The target is a GST N-terminal domain-containing protein: MLELYHFESCPYCQKVRNKLEELDVSYVSHPSLQGSRNRERAKKLTAEVQFPLLVDTDRNVVMIESDDICKYLEEHYGKRKS

The starting antibody Fv, numbered sequentially along its heavy (H:) and light (L:) chains: VH: EVQLVESGGGLVQPKGSLKLSCAASGFTFSLRSMNWVRQAPGKGLEWVARIRSKPNNYVTYYADSVKDRFTISRDDSQSMLYLQMNNLKTEDTAMYYCVRSRFDYWGQGTSVTVSS VL: DIQMTQSPASLSASVGETVTITCRASGNNVYDVAWFQQKQGKSPQLLVYNTKNLADGVPSRFSGSGSGTQYSLKINSLQPEDFGSYYCQHNSKMPLTFGGGTKLEIK

A model of the two together, with the target as the first chain:
């Protein structure tokens, strides 16, 4: 199960949302606006609040950095194209 | 407070070797891609190398100018970034900066001079 | 590889003027452009990321813009603390490249 902690106005989050759409991959969206419960949950996943944050429960992965997340998604979920 | 502290610079002869270190603190180092950027005296910025985090299998990238001579590596347990520089040339003379992903924090740099 | 051609290489301006620095990409797949300020003897500091977003603490007199192959950094109402060197960077594909830099001098 892929889970994404993100918020609408975050440009780095948009890069990841675009990649997930390109790959036709379903995920659980955790809107993480300032003050939200999801932002508080994200703080427990990393030492610092950073978005986007991806959780892949099937692979036991917690990631930040939009470019790294996009590369990860392409490598592990892009094989559906082939 | 995010801190990146480079060390290991110095004077080295051509064809010599040098290993740079960068001690990171104030953020979750293991989750971040890390970079080296250099600046020759009086010149502009040049990206040198990147290493991704463990979920991306620590994949590395190099500028053509340093490929096969430089090796970027990391130790997540100690929050350390490294640059092994072999077969050094005078054109490698520069200030070397440790830079985290998003390029939002830069170290103060360590100076490398390659001269006979 | 994508090259960033930055212009001008140097620029002299007076306090209160508006200046624009440009970067032209050699390829059309550039979309994540950053701008950096470097004061003499200091490390570079991020000003703008993702083309138009100001980094934290950057004054609103700075603005970034662009699309395709053309990108700009604009400094309105130039202040004495703004002199130094400016660099653009793309982060669209490997290898990452910086523009050649612009040295901004105050008249």
């Amino acid at each position: 199960m892929l889970e994404l902690y993100h918020f609408e106005s975050c440009p780095y989050c948009q890069k990841v949302r675009n990649k997930l759409e390109e790959l036709d991959v379903s995920y659980v969206s955790h809107p993480s606006l300032q003050g939200s419960r999801n932002r508080e949950r994200a703080k427990k996943l990393t030492a610092e609040v950073q978005f986007p944050l991806l959780v892949d429960t099937d692979r036991n992965v917690v990631m930040i950095e939009s470019d790294d997340i996009c590369k990860y998604l392409e490598e592990h979920y892009g094989k559906r194209k082939s | 407070e995010v801190q990146l502290v480079e060390s290991g610079g110095g004077l080295v002869q051509p064809k010599g070797s040098l290993k740079l270190s960068c001690a990171a603190s104030g953020f979750t180092f293991s989750l971040r891609s890390m970079n080296w950027v250099r600046q020759a005296p009086g010149k502009g910025l040049e990206w040198v190398a990147r290493i991704r985090s463990k979920p991306n299998n620590y994949v590395t990238y190099y500028a053509d100018s340093v490929k096969d001579r430089f090796t970027i590596s990391r130790d997540d347990s100690q929050s350390m970034l490294y640059l092994q520089m072999n077969n050094l040339k005078t054109e490698d003379t520069a200030m070397y900066y440790c830079v985290r992903s998003r390029f939002d924090y830069w170290g103060q740099g360590t100076s490398v001079t390659v001269s006979s | 590889d994508i090259q960033m051609t930055q212009s001008p290489a140097s620029l002299s301006a007076s306090v209160g003027e508006t200046v624009t620095i440009t970067c032209r990409a050699s390829g059309n797949n550039v979309y994540d452009v950053a701008w950096f300020q470097q004061k003499q003897g200091k490390s570079p500091q991020l000003l703008v990321y993702n083309t138009k977003n100001l980094a934290d603490g950057v004054p609103s007199r700075f603005s970034g813009s662009g699309s395709g192959t053309q990108y700009s950094l604009k400094i309105n109402s130039l202040q004495p603390e703004d002199f130094g060197s400016y660099y653009c960077q793309h982060n669209s594909k490997m290898p990452l490249t910086f523009g050649g830099g612009t040295k901004l001098e105050i008249k």

All structures and binding changes here are computed predictions, not measurements.

The first variant is H:R102K, in CDR-H3. On the target, whose residues carry no prefix, the arginine lies against Y12, hydrogen-bonds to the F51 backbone and forms a salt bridge with E65. This variant's predicted engagement with the target fades, so the start remains the reference, the best design so far. The model cannot place the variant reliably. Lysine keeps the charge, but in this background it may not replace arginine's branched set of hydrogen-bond donors.

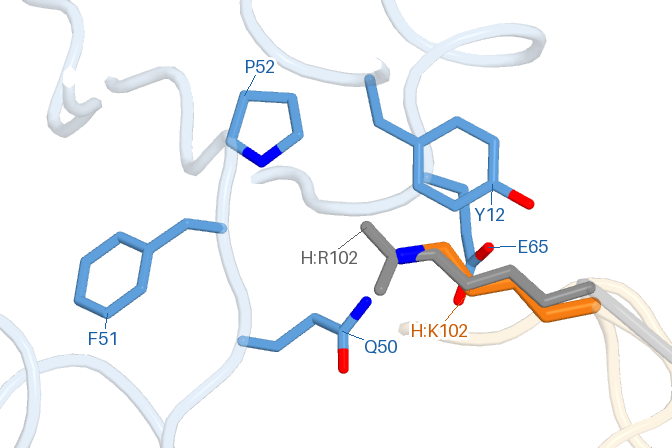
H:R102K near target Y12, F51 and E65, with the old side chain gray, the new one orange and target residues blue. In every panel, a dashed line is a polar contact in that particular model; the text goes by what most predictions agree on, which may be fewer bonds.

H:L31V shortens a CDR-H1 leucine that rests on T46 and I64. If it goes ahead, the reference is expected to remain the better binder. No dependable bound structure emerges; valine may be too short to reach this patch.

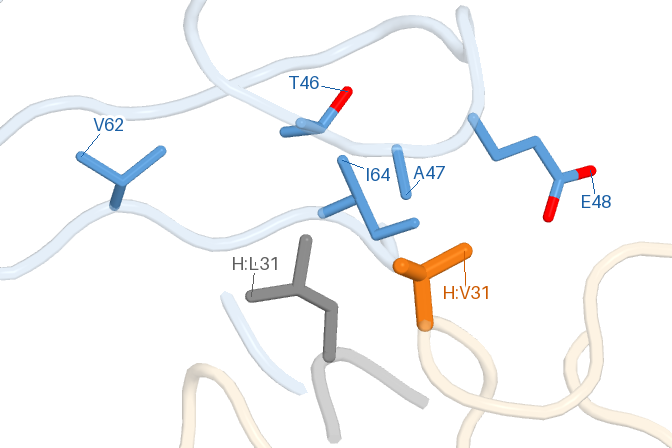
H:L31V beside target T46 and I64.

H:S33R + H:N56I + H:S101N + L:D32T changes four polar residues. H:S33 hydrogen-bonds to D68, H:N56 to the D68 backbone and H:S101 to E65, while L:D32 pairs with K15 and sits near the like charge of D67. If you make these edits, predicted binding goes down, and they are dropped. The binding mode is uncertain. Disturbing several polar contacts together is a plausible cause, but no single edit can be blamed.

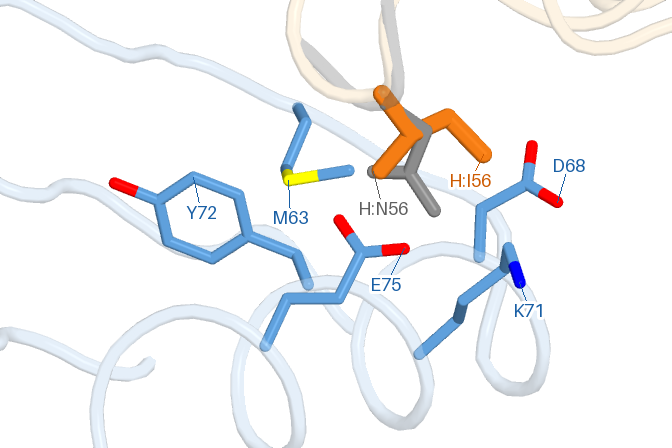
H:N56I among target D68, K71 and Y72.

L:N50Y enlarges a CDR-L2 residue that touches P11. Should the binder carry it, its modelled affinity rises, and it becomes the reference. The tyrosine also meets P11, and aromatic rings often stack well on proline. Shifts elsewhere may contribute: H:R50 and H:R52 gain salt bridges to D67, and L:D32 no longer crowds that acid. The L:N91 hydrogen bond to D67 and the H:L31 contact with T46 are lost.

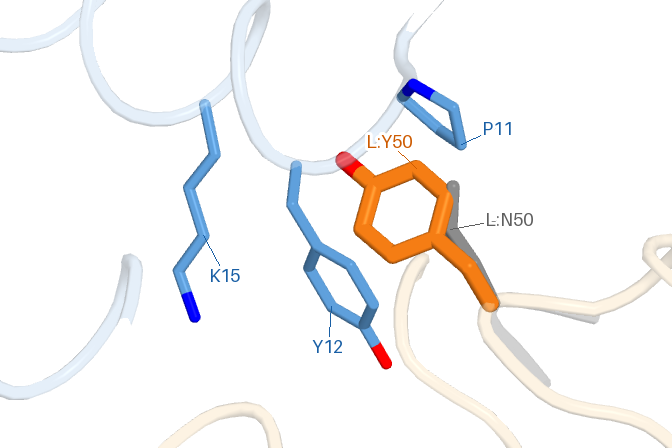
L:N50Y with target P11, Y12 and K15.

H:R32H replaces a CDR-H1 arginine that forms salt bridges with E48 and E65 and hydrogen-bonds to Q50. Predicted engagement fades sharply, and the arginine stays. The variant has no trustworthy placement. Histidine is shorter and mostly neutral, so it probably cannot serve these acids.

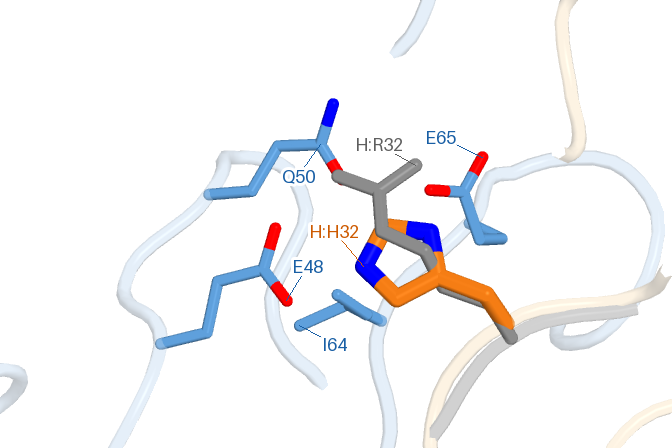
H:R32H laid onto the earlier design's pose, near target E48, Q50 and E65.

L:Y49F removes the hydroxyl from a framework tyrosine lying against Y12. With this edit, the reference is predicted to be roughly matched as a binder, and is retained. Phenylalanine contacts both P11 and Y12, which suggests that the ring matters more than the hydroxyl.

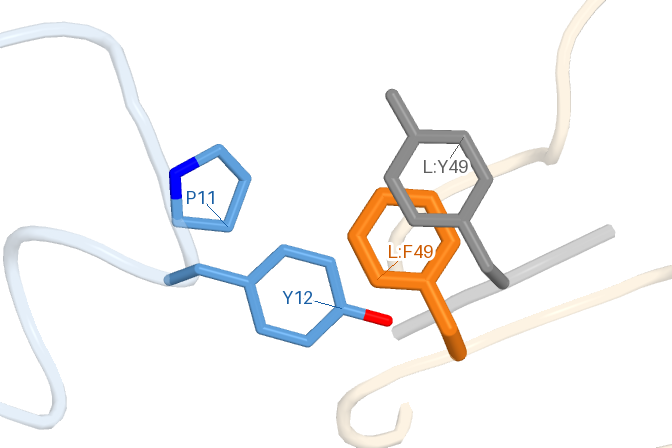
L:Y49F beside target P11 and Y12.

H:S53I + H:R102K alters a CDR-H2 serine that only grazes D68 and the arginine that now contacts Y12, Q50, the F51 backbone and E65. If you make both edits, computed binding goes up, giving a new reference. H:I53 presses against D68, and H:K102 lies against Y12 and E65 without the salt bridge or backbone bond. H:P55 reaches Y72 and H:N57 bonds to E75, while H:N56 leaves K71 and Y72. Since the lysine alone lost earlier, isoleucine packing is a tempting explanation, but the background now includes L:N50Y and neither edit is isolated here.

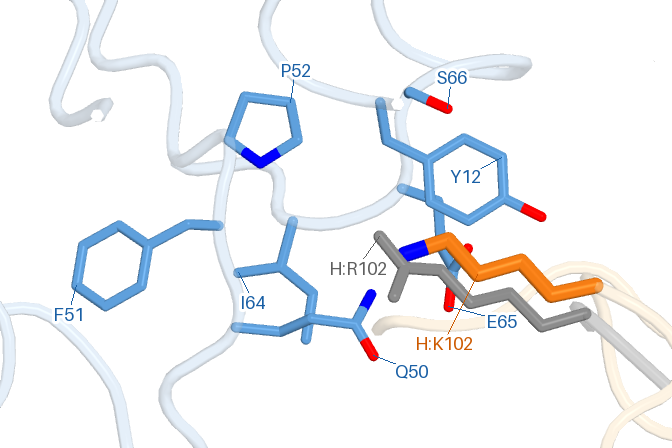
H:R102K with target Y12, Q50, F51 and E65.

L:N53Q lengthens a CDR-L2 amide in contact with P11. Should the binder carry it, its affinity is expected to hold about steady, and the edit is not kept. Glutamine touches the same proline, so the extra methylene seems to add little.

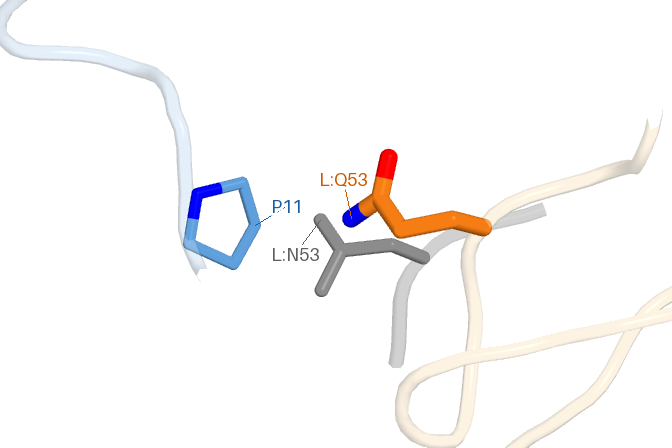
L:N53Q next to target P11.

H:L31M + L:D32E changes the leucine resting on I64 and the CDR-L1 aspartate paired with K15. Predicted verdict: a large loss, leaving the reference unchanged. Methionine spreads over T46, M63 and I64. Glutamate keeps the K15 bridge but approaches D67, and H:R52 loses its D67 bridge and K71 contact. Poorer charge pairing around D67 may outweigh the added packing, though the two edits cannot be separated.

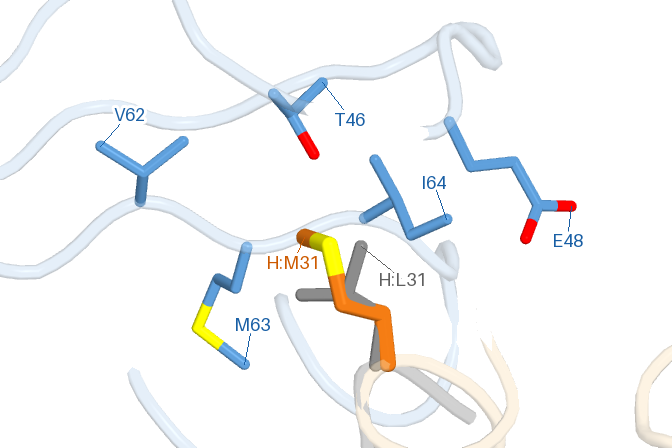
H:L31M among target T46, M63 and I64.

H:N56V replaces the CDR-H2 asparagine that bonds to the D68 backbone. This variant's modelled engagement intensifies, and it becomes the reference. Valine settles against K71 and Y72, while the H:N57 bond to E75 disappears. In this background, nonpolar contact with the lysine's stem and the aromatic ring appears to repay the lost hydrogen bonds.

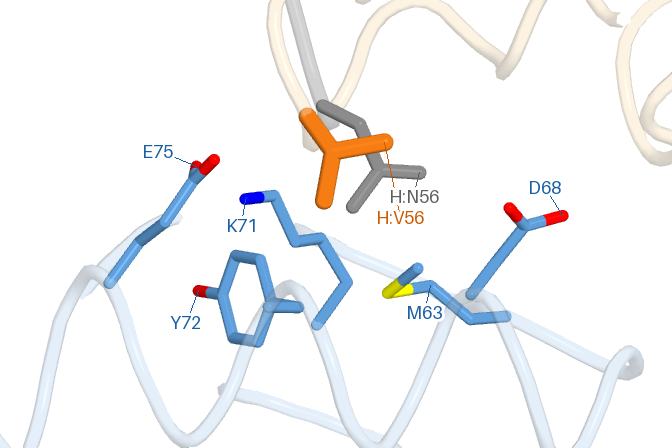
H:N56V near target D68, K71 and Y72.

H:R52I + H:N57G edits CDR-H2, where the arginine bridges D67 and D68 and leans on K71, and the asparagine just brushes E75. If the pair goes ahead, the reference is predicted to stay the better binder. Isoleucine touches D68, and glycine makes no lasting contact. H:R50 also loses its D67 bridge, and L:D32 again sits near that acid. Leaving the two target aspartates without their positive partners is the likely cost, although glycine could also loosen the loop.

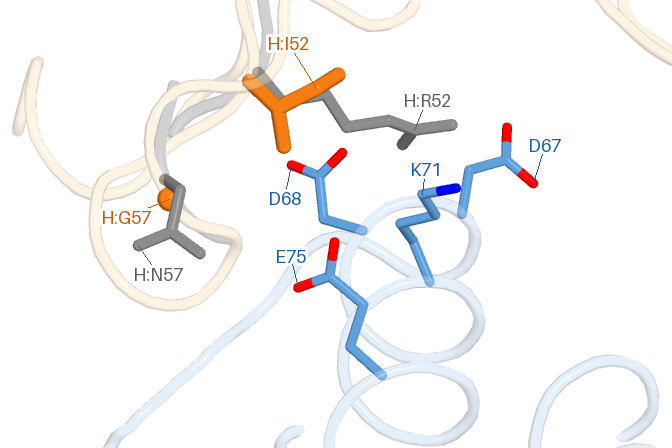
H:R52I + H:N57G with target D67, D68, K71 and E75.

H:S101D + H:K102V changes the CDR-H3 serine bonded to E65 and the lysine lying on Y12. If you make these edits, predicted binding goes down, and neither is kept. The aspartate puts a negative charge against E65, valine leaves Y12 and scarcely reaches E65, and H:R32 loses its E65 bridge. Repulsion and lost packing probably both contribute.

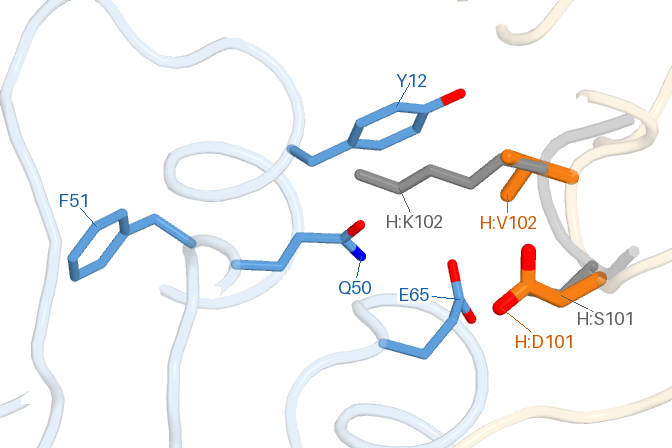
H:S101D + H:K102V near target Y12 and E65.

H:I53T puts a smaller, polar side chain where isoleucine presses on D68. Should the binder carry it, its computed affinity falls steeply, so isoleucine stays. Threonine gains a hydrogen bond to D68, but neighbouring contacts rearrange, and both H:R50 and H:R52 lose their bridges to D67. Isoleucine's bulk may hold CDR-H2 in a position that suits those charge pairs.

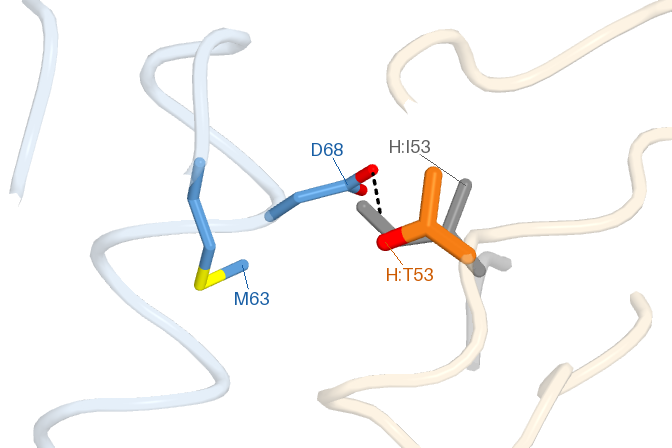
H:I53T beside target M63 and D68.

H:T28I changes a CDR-H1 residue whose backbone hydrogen-bonds to E48. Predicted verdict: neutral, and the reference stands. The bond survives, as it needs no particular side chain, and isoleucine adds contact with A47 and E48 that apparently counts for little.

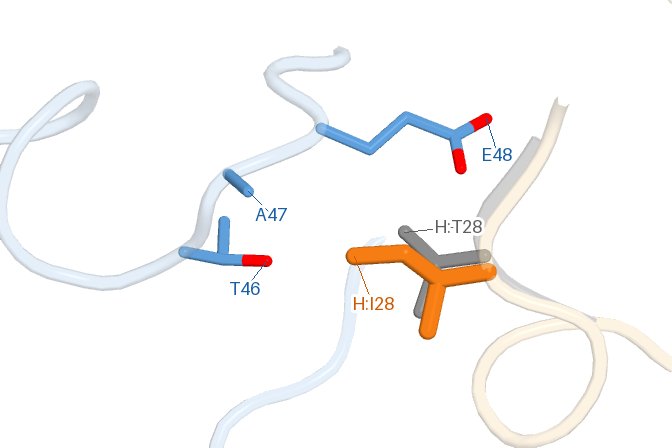
H:T28I with target T46, A47 and E48.

H:V56N + L:Y31D + L:N91D + L:L96G reverts the valine on K71 and Y72 and alters CDR-L1 and CDR-L3. L:N91 only skims K15, and L:Y31 and L:L96 have no consistent target contact. Predicted engagement intensifies, and all four edits enter the reference. H:N56 lies against D68 and regains the bond to its backbone, none of the new light-chain residues holds a contact, and H:K102 now sits near the like charge of K15. These contacts do not explain the gain. Valine beat asparagine when tested alone, so an indirect light-chain effect is possible but unproven.

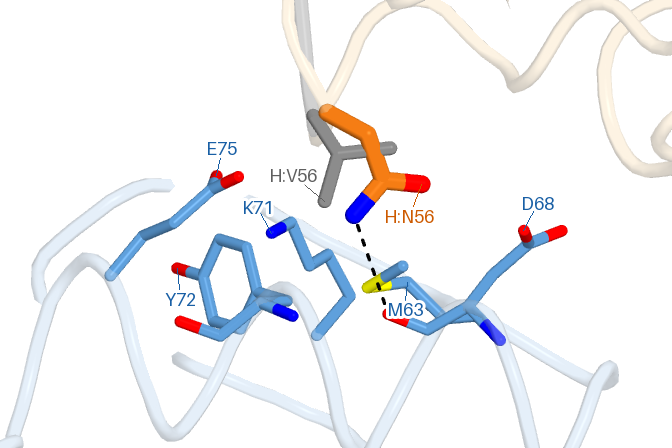
H:V56N among target D68, K71 and Y72.

H:S33N + H:R50T + H:R52K + L:Y50L touches two patches. H:S33 bonds to D68, H:R50 now only grazes D67, and H:R52 bridges both acids and leans on K71, while L:Y50 covers P11 and Y12. If these edits go ahead, the reference is expected to be by far the better binder, and it is retained. The model finds no convincing complex. Weaker pairing with the aspartates and loss of the aromatic ring are both plausible causes.

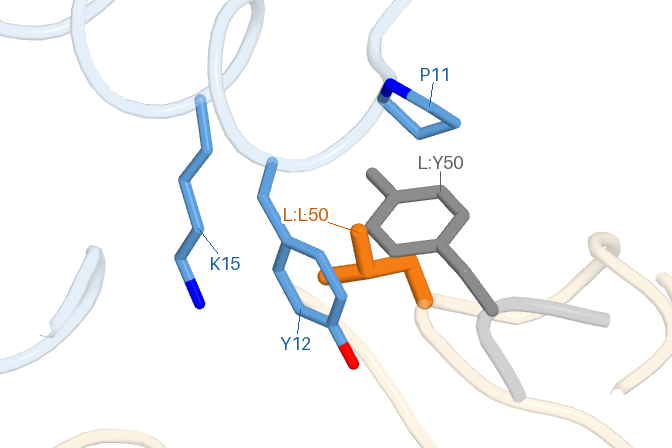
L:Y50L near target P11, Y12 and K15.

H:T28N + H:N56M replaces the threonine whose backbone bonds to E48 and the asparagine bonded to the D68 backbone. If you make both edits, predicted binding goes far down, and neither is carried forward. H:N28 keeps the E48 bond and adds one to the T46 backbone, while methionine trades D68 for M63, K71 and Y72. Valine gave up the same D68 bond and improved, so the contacts offer no clear explanation.

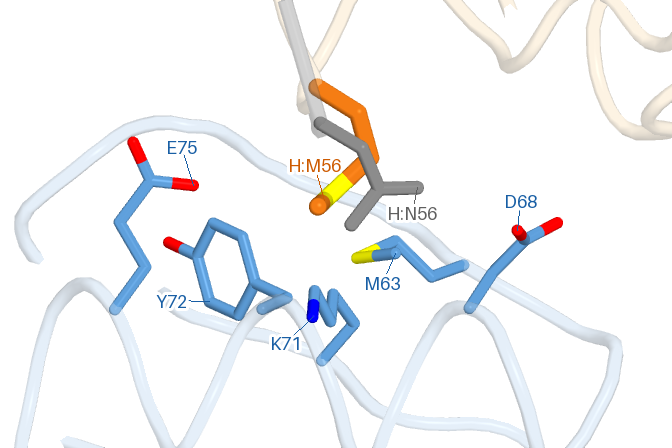
H:N56M with target M63, D68, K71 and Y72.

The best design overall carries H:S53I + H:R102K + L:Y31D + L:N50Y + L:N91D + L:L96G. It is predicted to bind far better than the start, and its interface is modelled with confidence.

Its sequence: VH: EVQLVESGGGLVQPKGSLKLSCAASGFTFSLRSMNWVRQAPGKGLEWVARIRIKPNNYVTYYADSVKDRFTISRDDSQSMLYLQMNNLKTEDTAMYYCVRSKFDYWGQGTSVTVSS VL: DIQMTQSPASLSASVGETVTITCRASGNNVDDVAWFQQKQGKSPQLLVYYTKNLADGVPSRFSGSGSGTQYSLKINSLQPEDFGSYYCQHDSKMPGTFGGGTKLEIK

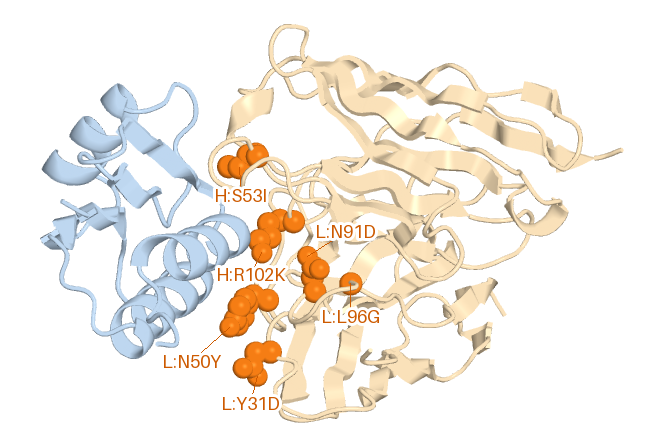
The whole final complex, with the target pale blue, the binder pale orange and side chains that differ from the start as orange spheres.

Against this target, the predictions favor long positive side chains and small hydrogen-bonding ones facing the acids. H:R32 serves E65 and Q50, H:R52 spans D67 and D68, and H:S33 and H:S101 bond to D68 and E65 respectively. Beside them, the predictions favor nonpolar packing: H:L31 on T46 and I64, H:I53 on M63 and D68, and H:P55 on V61, M63 and Y72. The P11 and Y12 patch suits aromatic rings at L:49 and L:50, with L:D32 pairing with K15 nearby.

Two positions depend on context. Asparagine and valine at H:56 each appear in an improved variant, and lysine at H:102 loses alone but is accepted alongside H:I53 and L:Y50. The predictions argue against histidine at H:32, threonine at H:53 and valine at H:31. Combined edits also caution against removing H:R52 or moving acids toward E65 or D67. Added contacts alone do not ensure better predicted binding, especially when the salt bridges to D67 are lost along the way.